A tyrosine sits on one helix of this target, with a lysine and a run of leucines for neighbors. Its ring offers a binder a broad surface to lean on, and its hydroxyl offers a hydrogen bond. The protein is the RNA polymerase sigma factor SigV from an unclassified Candidatus Arthromitus, and the sequence used here may cover only one domain.

Target: MRNKDSEMVLEYTNKRYIEDYIINNQKYLYRIAFSYVKNKDDALEIVQNTIYKALSFSKKIRDLNSIKPWITKILINSCFDFLNKRCKGIFNDELVDSVEDNNDSILDKIVLKYALDNLPLKLRTIVILRFFEDFKIKDISNILDMKENTVKTNLYKALKILKINLEEEGISV

Starting minibinder, 81 residues: PSEQFKKNVKKVFKKGTDLSDKEVEKITDFFIDEVMKVKKKGLVTFSDVDKIQEKTQKKFGVSFSKRTKSDLEFLVLLYVN

Predicted starting complex, target first:
Amino acid sequence: MRNKDSEMVLEYTNKRYIEDYIINNQKYLYRIAFSYVKNKDDALEIVQNTIYKALSFSKKIRDLNSIKPWITKILINSCFDFLNKRCKGIFNDELVDSVEDNNDSILDKIVLKYALDNLPLKLRTIVILRFFEDFKIKDISNILDMKENTVKTNLYKALKILKINLEEEGISV
Amino acid sequence: PSEQFKKNVKKVFKKGTDLSDKEVEKITDFFIDEVMKVKKKGLVTFSDVDKIQEKTQKKFGVSFSKRTKSDLEFLVLLYVN
Repeated sequence: MRNKDSEMVLEYTNKRYIEDYIINNQKYLYRIAFSYVKNKDDALEIVQNTIYKALSFSKKIRDLNSIKPWITKILINSCFDFLNKRCKGIFNDELVDSVEDNNDSILDKIVLKYALDNLPLKLRTIVILRFFEDFKIKDISNILDMKENTVKTNLYKALKILKINLEEEGISV
Repeated sequence: PSEQFKKNVKKVFKKGTDLSDKEVEKITDFFIDEVMKVKKKGLVTFSDVDKIQEKTQKKFGVSFSKRTKSDLEFLVLLYVN
């Protein structure tokens, strides 16, 4: 009985923090989803599903200071589930997003975007999370269920491939 | 190091600090020199980049944002490895 009352209070408190995070960070969630599905309506659906799951699993968050990596894991899994379904015939029909992305990258944005899109999905995710969304290696390890050393090894591999892809597109690296 | 690498590093410091153009040139040269010292020993690691960034911050009396640190790490690991 006592444990059930404590769990109800914890769940309510967690939901409140999660709701506050979502209200203030919807653009972040959308940006990430869009980078995978390249379609506005699909990205919005993924964000809505992520919100639903985060609120439904609010008791599972262990550290409220880690809401961002926790929700990001739910979002990434939803993106991967979406991409694994075969119902999408032609991808990236929305080739040009007129909304400025959060990319403050030094490289040519169009060529970098193309080179990133040609990375295998998991390697692309690691690069985006580390270098564009500023996650620590420890957080990426948890988000992708990889050991930290495996994250580092895959990141070196991804950068090597990215370098080759950029050079093929005429960027000197 | 390539001229493009130097240009990109300089651009990161121009955007990420309040330093004058003259000081941006100096911090860029120092940072690249430190990267190349480590590169001579082999692969430049994440830990190496962290140490170079801390040394650079201390020498020039600046503090890098997370964005600046991520941009520098990306450039170093992409261009010199």

All structures here were computer models, and all effects on binding were predicted from them, with nothing measured.

The tyrosine, the target's Tyr156, met the binder around the start of helix 3. Binder helix 4 lay along the target's Phe131, Leu159, Leu162 and Leu166, with polar contacts to Arg130 and Asp134, while helix 1 reached the target loop holding Asp104 and Ile106. At each step, a script made swaps in the running best. Residues numbered above 100 always belong to the target, and the rest to the binder.

## Step 1: positions 45 and 78

Changing threonine 45 to phenylalanine and leucine 78 to phenylalanine was disfavored by the calculation. In the loop before helix 3, Phe45 rested against the target's Tyr156, which threonine had only grazed. On helix 4, Phe78 kept the leucine's contacts with Leu162, Lys163 and Leu166 but traded Leu159 for Val173. The binder's Val12 also lost Ile106. Larger rings evidently did not guarantee a better fit, and the starting design stayed.

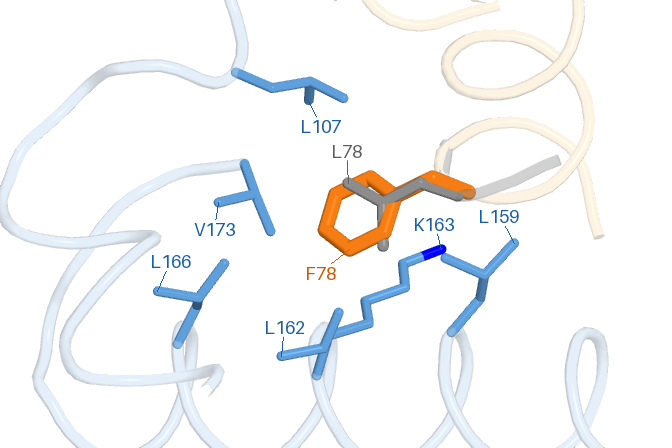
Leucine 78 to phenylalanine near the target's Leu159, Leu162, Leu166 and Val173, with the old side chain gray, the new one orange and target residues blue. Only one of the repeated predictions is pictured each time, with dashes for its possible hydrogen bonds; the text goes by what most predictions agree on, which may be fewer bonds.

## Step 2: positions 8 and 73

Asparagine 8 to leucine, paired with glutamate 73 to tyrosine, was strongly disfavored. The model could not place the variant reliably, so only the old contacts offer clues. Asn8 had touched the target's Ile106, while Glu73 had lain against Phe131 and formed a salt bridge with Arg130. Tyrosine cannot supply that negative charge, a plausible source of the loss.

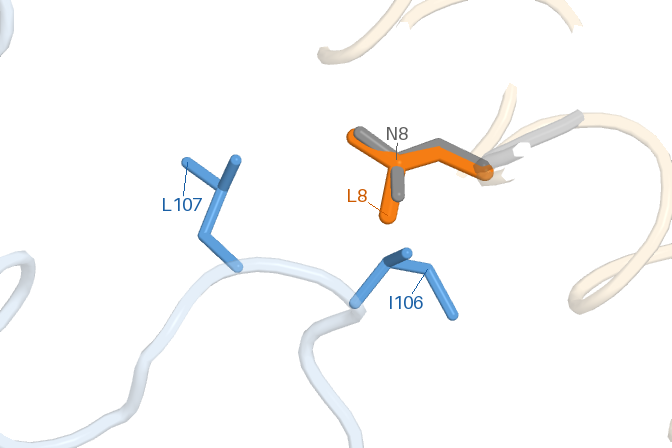
Asparagine 8 to leucine, overlaid on the earlier pose, beside the target's Ile106 and Leu107.

## Step 3: positions 74 and 78

The calculation strongly disfavored phenylalanine 74 to leucine with leucine 78 to isoleucine. No dependable binding arrangement emerged. Phe74 had been at the center of the hydrophobic patch, among the target's Leu107, Phe131, Leu159 and Leu162, with Leu78 next to it. Both replacements were still greasy, but leucine is smaller than phenylalanine and isoleucine branches closer to the backbone, so shape probably mattered.

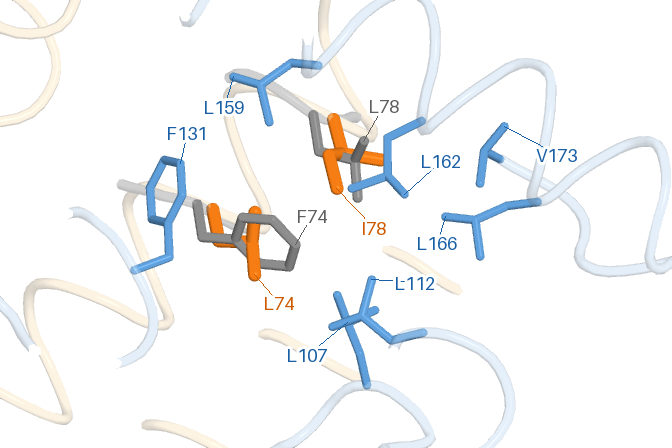
Phenylalanine 74 to leucine and leucine 78 to isoleucine among the target's Leu107, Phe131, Leu159, Leu162 and Leu166.

## Step 4: positions 46 and 77

Phenylalanine 46 to tyrosine and leucine 77 to phenylalanine together were heavily disfavored. Phe46, on helix 3, had nestled against the target's Lys152, Leu155 and Tyr156, and Leu77 had covered Leu159. Both swaps added bulk where the proteins already met. Crowding is a reasonable guess, though the variant's position was too uncertain to check it.

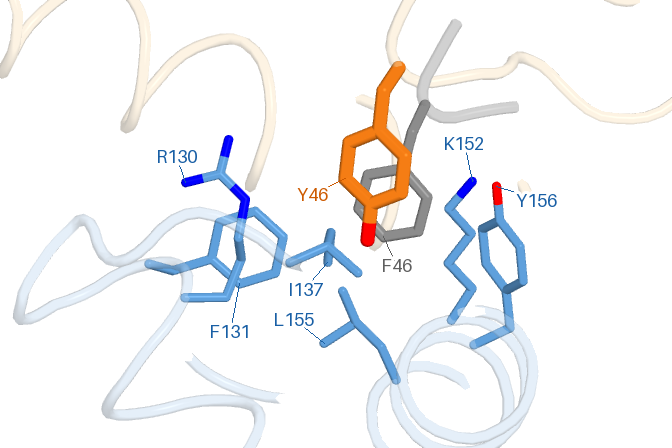
Phenylalanine 46 to tyrosine near the target's Ile137, Lys152, Leu155 and Tyr156.

## Step 5: positions 70 and 73

Swapping serine 70 to isoleucine and glutamate 73 to tyrosine was also strongly disfavored. Isoleucine has no hydroxyl to continue Ser70's hydrogen bond with the target's Asp134, and tyrosine again removed the charge facing Arg130. The model found no convincing placement, perhaps because neighboring charged residues on the target had been deprived of their partners.

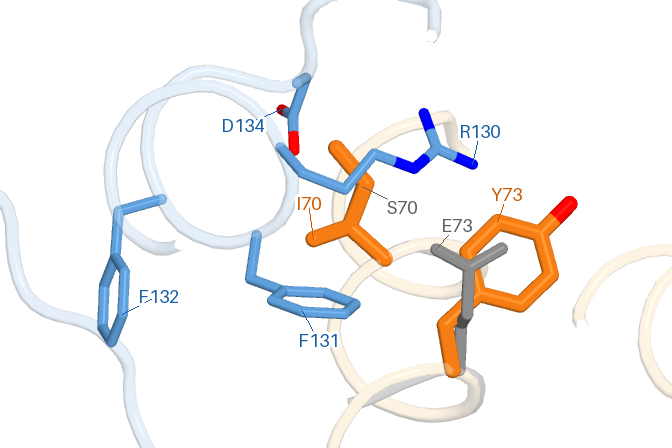
Serine 70 to isoleucine and glutamate 73 to tyrosine, overlaid on the earlier pose, by the target's Arg130, Phe131 and Asp134.

## Step 6: positions 73 and 75

With glutamate 73 to proline and leucine 75 to isoleucine, the design was disfavored by a wide margin. Its placement was again unresolved. Besides giving up the salt bridge to the target's Arg130, proline lacks the backbone NH needed in the middle of a helix. Isoleucine also reshaped the side chain that had touched Ile106. Every loss of Glu73 had gone badly, though always alongside another swap.

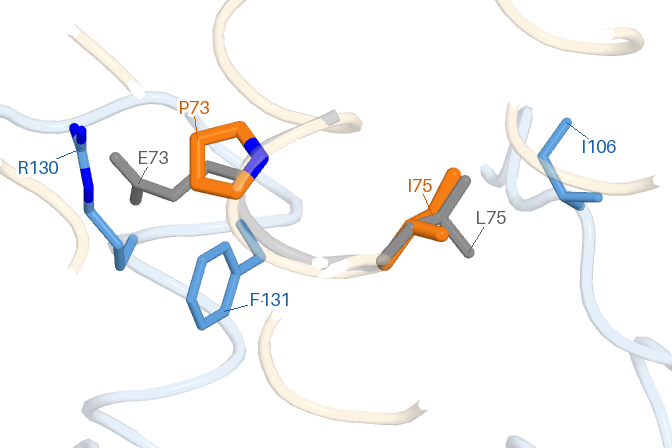
Glutamate 73 to proline and leucine 75 to isoleucine, overlaid on the earlier pose, near the target's Ile106, Arg130 and Phe131.

## Step 7: positions 66 and 78

Lysine 66 to proline, together with leucine 78 to tyrosine, was favored by the calculation and became the running best. Position 66 only brushed the target's Asp134, before and after. It lies at the start of helix 4, where proline is generally easier to accommodate.

Tyr78 gave up Leu159 and Leu162, kept Lys163 and Leu166, and reached Val173, while its backbone hydrogen-bonded to Lys163. The binder's Asn8 gained a hydrogen bond to the backbone of Val173, although Val12 lost Ile106 and Tyr79 stopped resting on Val173. The new hydrogen bonds may have helped, but neither swap can be credited alone.

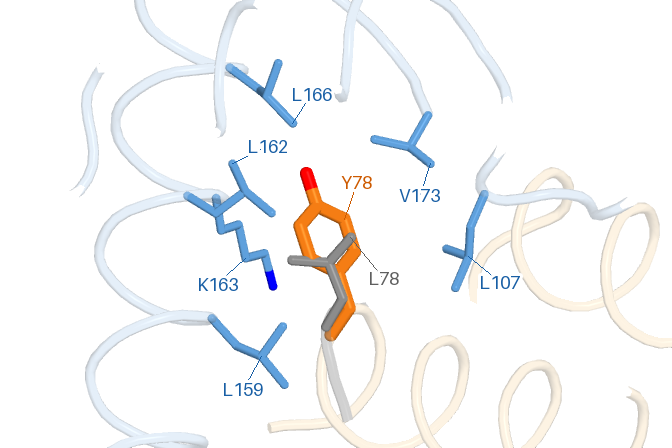
Leucine 78 to tyrosine among the target's Leu159, Leu162, Lys163, Leu166 and Val173.

## Step 8: positions 77 and 78

Leucine 77 to phenylalanine with tyrosine 78 to histidine was sharply disfavored. Leu77 had by now been touching both Tyr156 and Leu159 on the target. Phenylalanine may have been too large there, as suspected in step 4, and the smaller, more polar histidine may have covered Leu166 and Val173 poorly. There was no trustworthy model to separate these ideas.

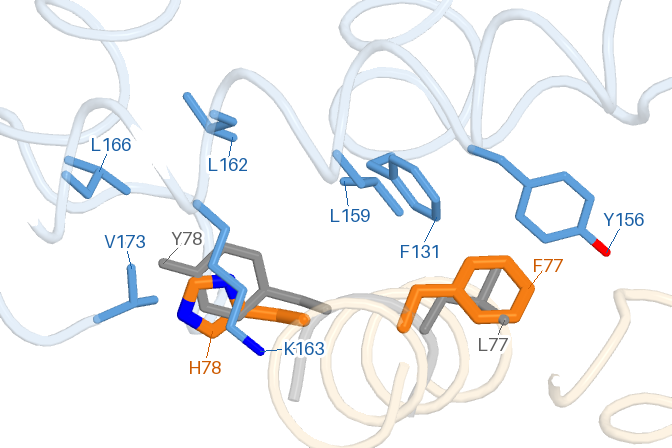
Leucine 77 to phenylalanine and tyrosine 78 to histidine, overlaid on the earlier pose, by the target's Tyr156, Leu159, Leu166 and Val173.

## Step 9: positions 43 and 71

The calculation strongly disfavored leucine 43 to phenylalanine combined with aspartate 71 to serine. In the running best, loop residue Leu43 had only skimmed the target's Tyr156, and Asp71, on helix 4, had hydrogen-bonded to Ser105. A shorter serine might not reach that partner, but these modest contacts hardly explain why the variant could not be placed with confidence.

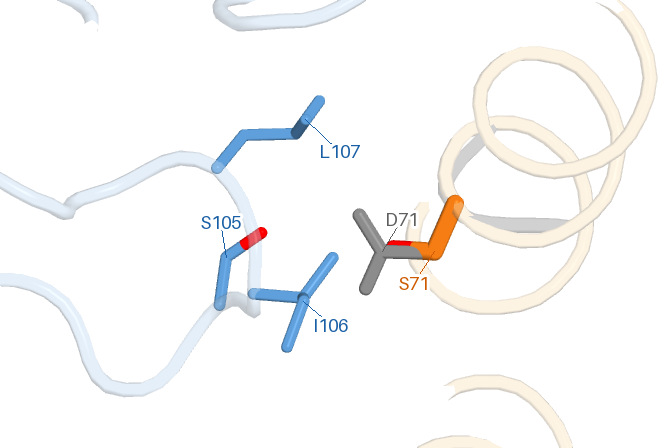
Aspartate 71 to serine, overlaid on the earlier pose, next to the target's Ser105, Ile106 and Leu107.

## Step 10: positions 71 and 81

Aspartate 71 to tyrosine plus asparagine 81 to aspartate was likewise strongly disfavored. A large ring replaced the small partner of the target's Ser105, and the binder's last residue, which had scarcely met Tyr156, took on a charged side chain. The ring may have been awkward beside the target loop, but the predicted arrangement was too doubtful to tell.

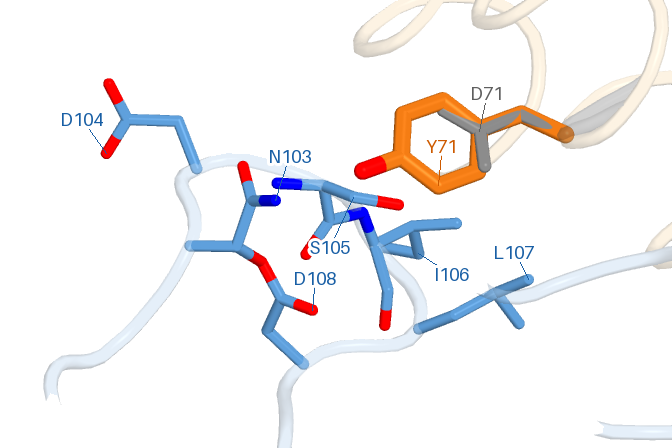
Aspartate 71 to tyrosine, overlaid on the earlier pose, along the target's Asp104, Ser105, Ile106 and Leu107.

## Step 11: positions 45 and 46

Changing threonine 45 to isoleucine and phenylalanine 46 to leucine was heavily disfavored. Thr45 had made only glancing contact with the target's Tyr156, whereas Phe46 had been well seated against Lys152, Leu155 and Tyr156. The model settled on no reliable position. Leucine may have fitted that surface poorly, or the isoleucine may have disturbed the binder's loop.

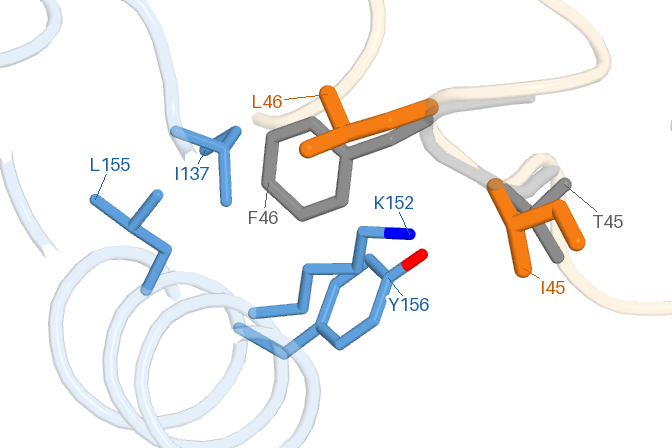
Threonine 45 to isoleucine and phenylalanine 46 to leucine, overlaid on the earlier pose, near the target's Lys152, Leu155 and Tyr156.

## Step 12: positions 4 and 15

Glutamine 4 to serine and lysine 15 to asparagine, both on helix 1, were strongly disfavored as a pair. Gln4 had brushed the target's Ser172 and Val173, and serine brushed only Ser172. Lys15 had lain against Asp104, while asparagine made no lasting contact. The binder's Tyr79 regained Val173. Losing a long, positive side chain beside an aspartate probably hurt, though the contacts changed little for so large a drop.

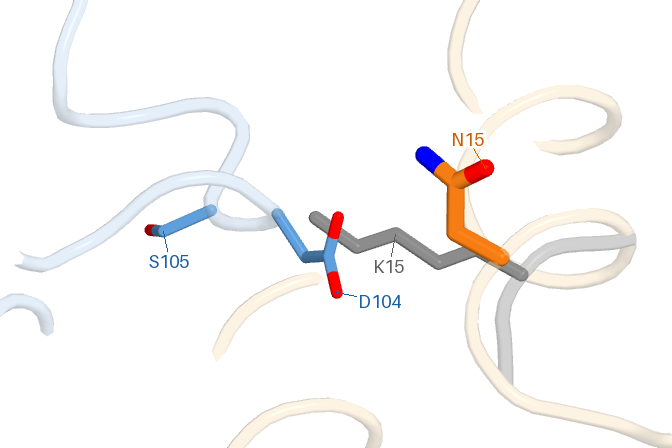
Lysine 15 to asparagine opposite the target's Asp104 and Ser105.

## Step 13: positions 43 and 47

The calculation favored leucine 43 to methionine with serine 47 to aspartate, and both swaps joined the running best. Flexible Met43 settled against the target's Tyr156, which leucine had only grazed. On helix 3, Ser47 had lacked a regular partner, whereas Asp47 formed a salt bridge with Lys152. Methionine often sits well on aromatic rings and aspartate complements lysine, so either or both could have contributed.

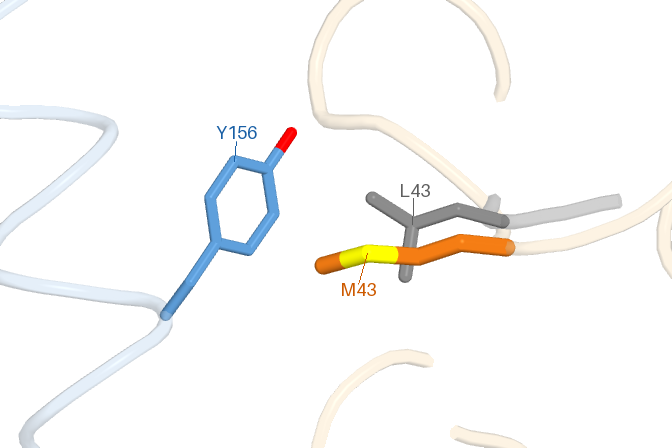
Leucine 43 to methionine beside the target's Tyr156.

## Step 14: positions 43 and 70

Methionine 43 to glutamine and serine 70 to arginine left the prediction about level, so neither was kept. Gln43 hardly reached the target's Tyr156. Ser70 had hydrogen-bonded to Asp134 and the backbone of Arg130. Arg70 lay against both and made a salt bridge with Asp134, but brought its positive charge close to that of Arg130.

Elsewhere in the binder, Phe74 gained Leu112, Asp47 lost its salt bridge, and Arg67 lost its hydrogen bonds to the backbone of Phe131 and Phe132. Gains and losses may have canceled.

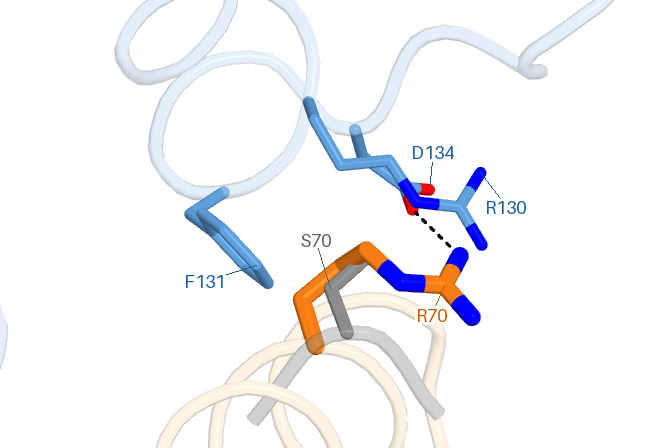
Serine 70 to arginine near the target's Arg130, Phe131 and Asp134.

## Step 15: positions 46 and 71

Phenylalanine 46 to isoleucine, along with aspartate 71 to glutamine, was favored, giving a new running best. Ile46 let go of the target's Ile137 and Leu155 but kept Lys152, Tyr156 and the hydrogen bond from its own backbone to Tyr156. The aromatic ring was therefore dispensable, and the contacts do not reveal why isoleucine fared so differently from the leucine of step 11, which had a different companion swap.

Asp71 had by then no stable contact, and Gln71 lightly touched Asp104, Ser105 and Ile106. The binder's Ser70 gained contact with Phe131, and Leu75 with Ile106, so helix 4 may have seated better.

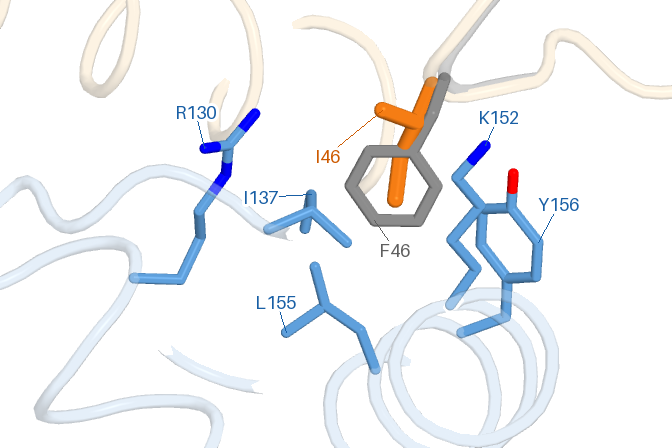
Phenylalanine 46 to isoleucine among the target's Ile137, Lys152, Leu155 and Tyr156.

## Step 16: positions 70 and 71

Serine 70 to alanine with glutamine 71 to tyrosine was strongly disfavored by the calculation. Alanine lost the hydrogen bond to the target's Asp134 and only skimmed Phe131. Tyr71 leaned on Ile106, but the binder's Leu75 lost that same residue, and Arg67 lost both its hydrogen bond to Ser105 and its snug contact with Asp134. The ring may have displaced useful neighbors just as Asp134 was losing a partner.

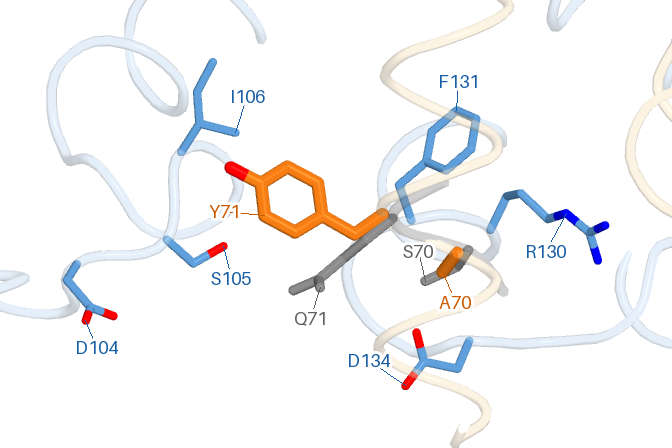
Serine 70 to alanine and glutamine 71 to tyrosine near the target's Ser105, Ile106, Phe131 and Asp134.

## Step 17: positions 71 and 78

Glutamine 71 to alanine and tyrosine 78 to leucine were neither favored nor disfavored as a pair, and the running best stood. Ala71 made no lasting contact. Leu78 touched the target's Lys163, Leu166 and Val173, as tyrosine had, but without the backbone hydrogen bond.

The binder lost hydrogen bonds from Asn8 to Val173 and from Arg67 to Ser105, along with Lys15's salt bridge to Asp104. In exchange, Ser70 bonded to the backbone of Arg130, Phe74 reached Leu162, and Tyr79 rested on Val173. Neither Gln71 nor Tyr78 appeared essential.

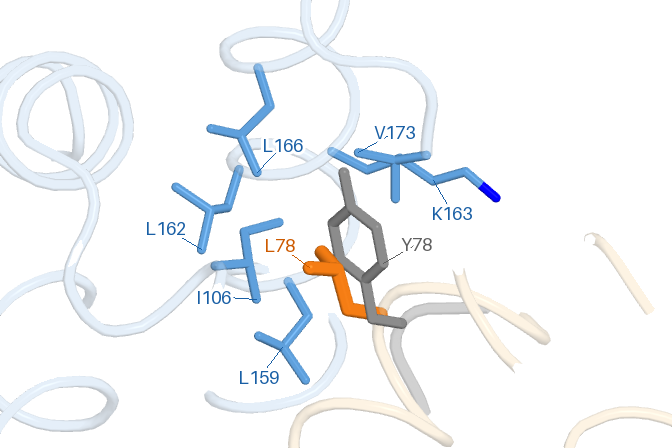
Tyrosine 78 to leucine among the target's Leu162, Lys163, Leu166 and Val173.

## What the predictions favor

The best design overall came from step 15. It carried Met43, Ile46, Asp47, Pro66, Gln71 and Tyr78, had a confidently modeled interface, and was strongly favored over the start in predicted binding.

Final sequence: PSEQFKKNVKKVFKKGTDLSDKEVEKITDFFIDEVMKVKKKGMVTIDDVDKIQEKTQKKFGVSFSPRTKSQLEFLVLYYVN

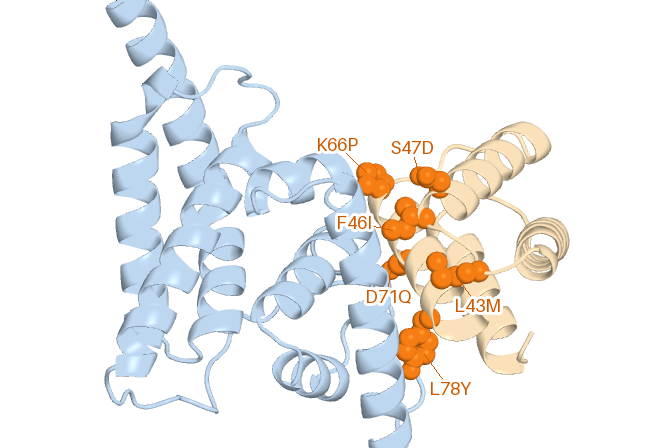
The final complex, with the target pale blue, the binder pale orange and side chains that differ from the start as orange spheres.

Because swaps came in pairs, the lessons for single positions remain inferences. The predictions favor a hydrophobic face on binder helix 4, with Phe74 against the target's Leu107, Phe131 and Leu159, Leu75 on Ile106, Leu77 on Tyr156 and Leu159, and tyrosine or leucine at 78 by Leu166 and Val173. Around the target's Tyr156, they favor methionine at 43 and isoleucine at 46, whose backbone supplies a hydrogen bond.

Around that core, they favor matched charges: binder Glu73 with the target's Arg130, Arg67 with Asp134, Asp47 with Lys152, and Lys15 with Asp104. Position 70 did best with a side chain able to hydrogen-bond to Asp134, such as serine.

The predictions argue against removing Glu73 or Lys15, shrinking Phe74, making position 70 nonpolar, or putting proline in the middle of helix 4. They also discourage new aromatic rings at 43, 45, 71 and 77, each of which appeared only in disfavored designs.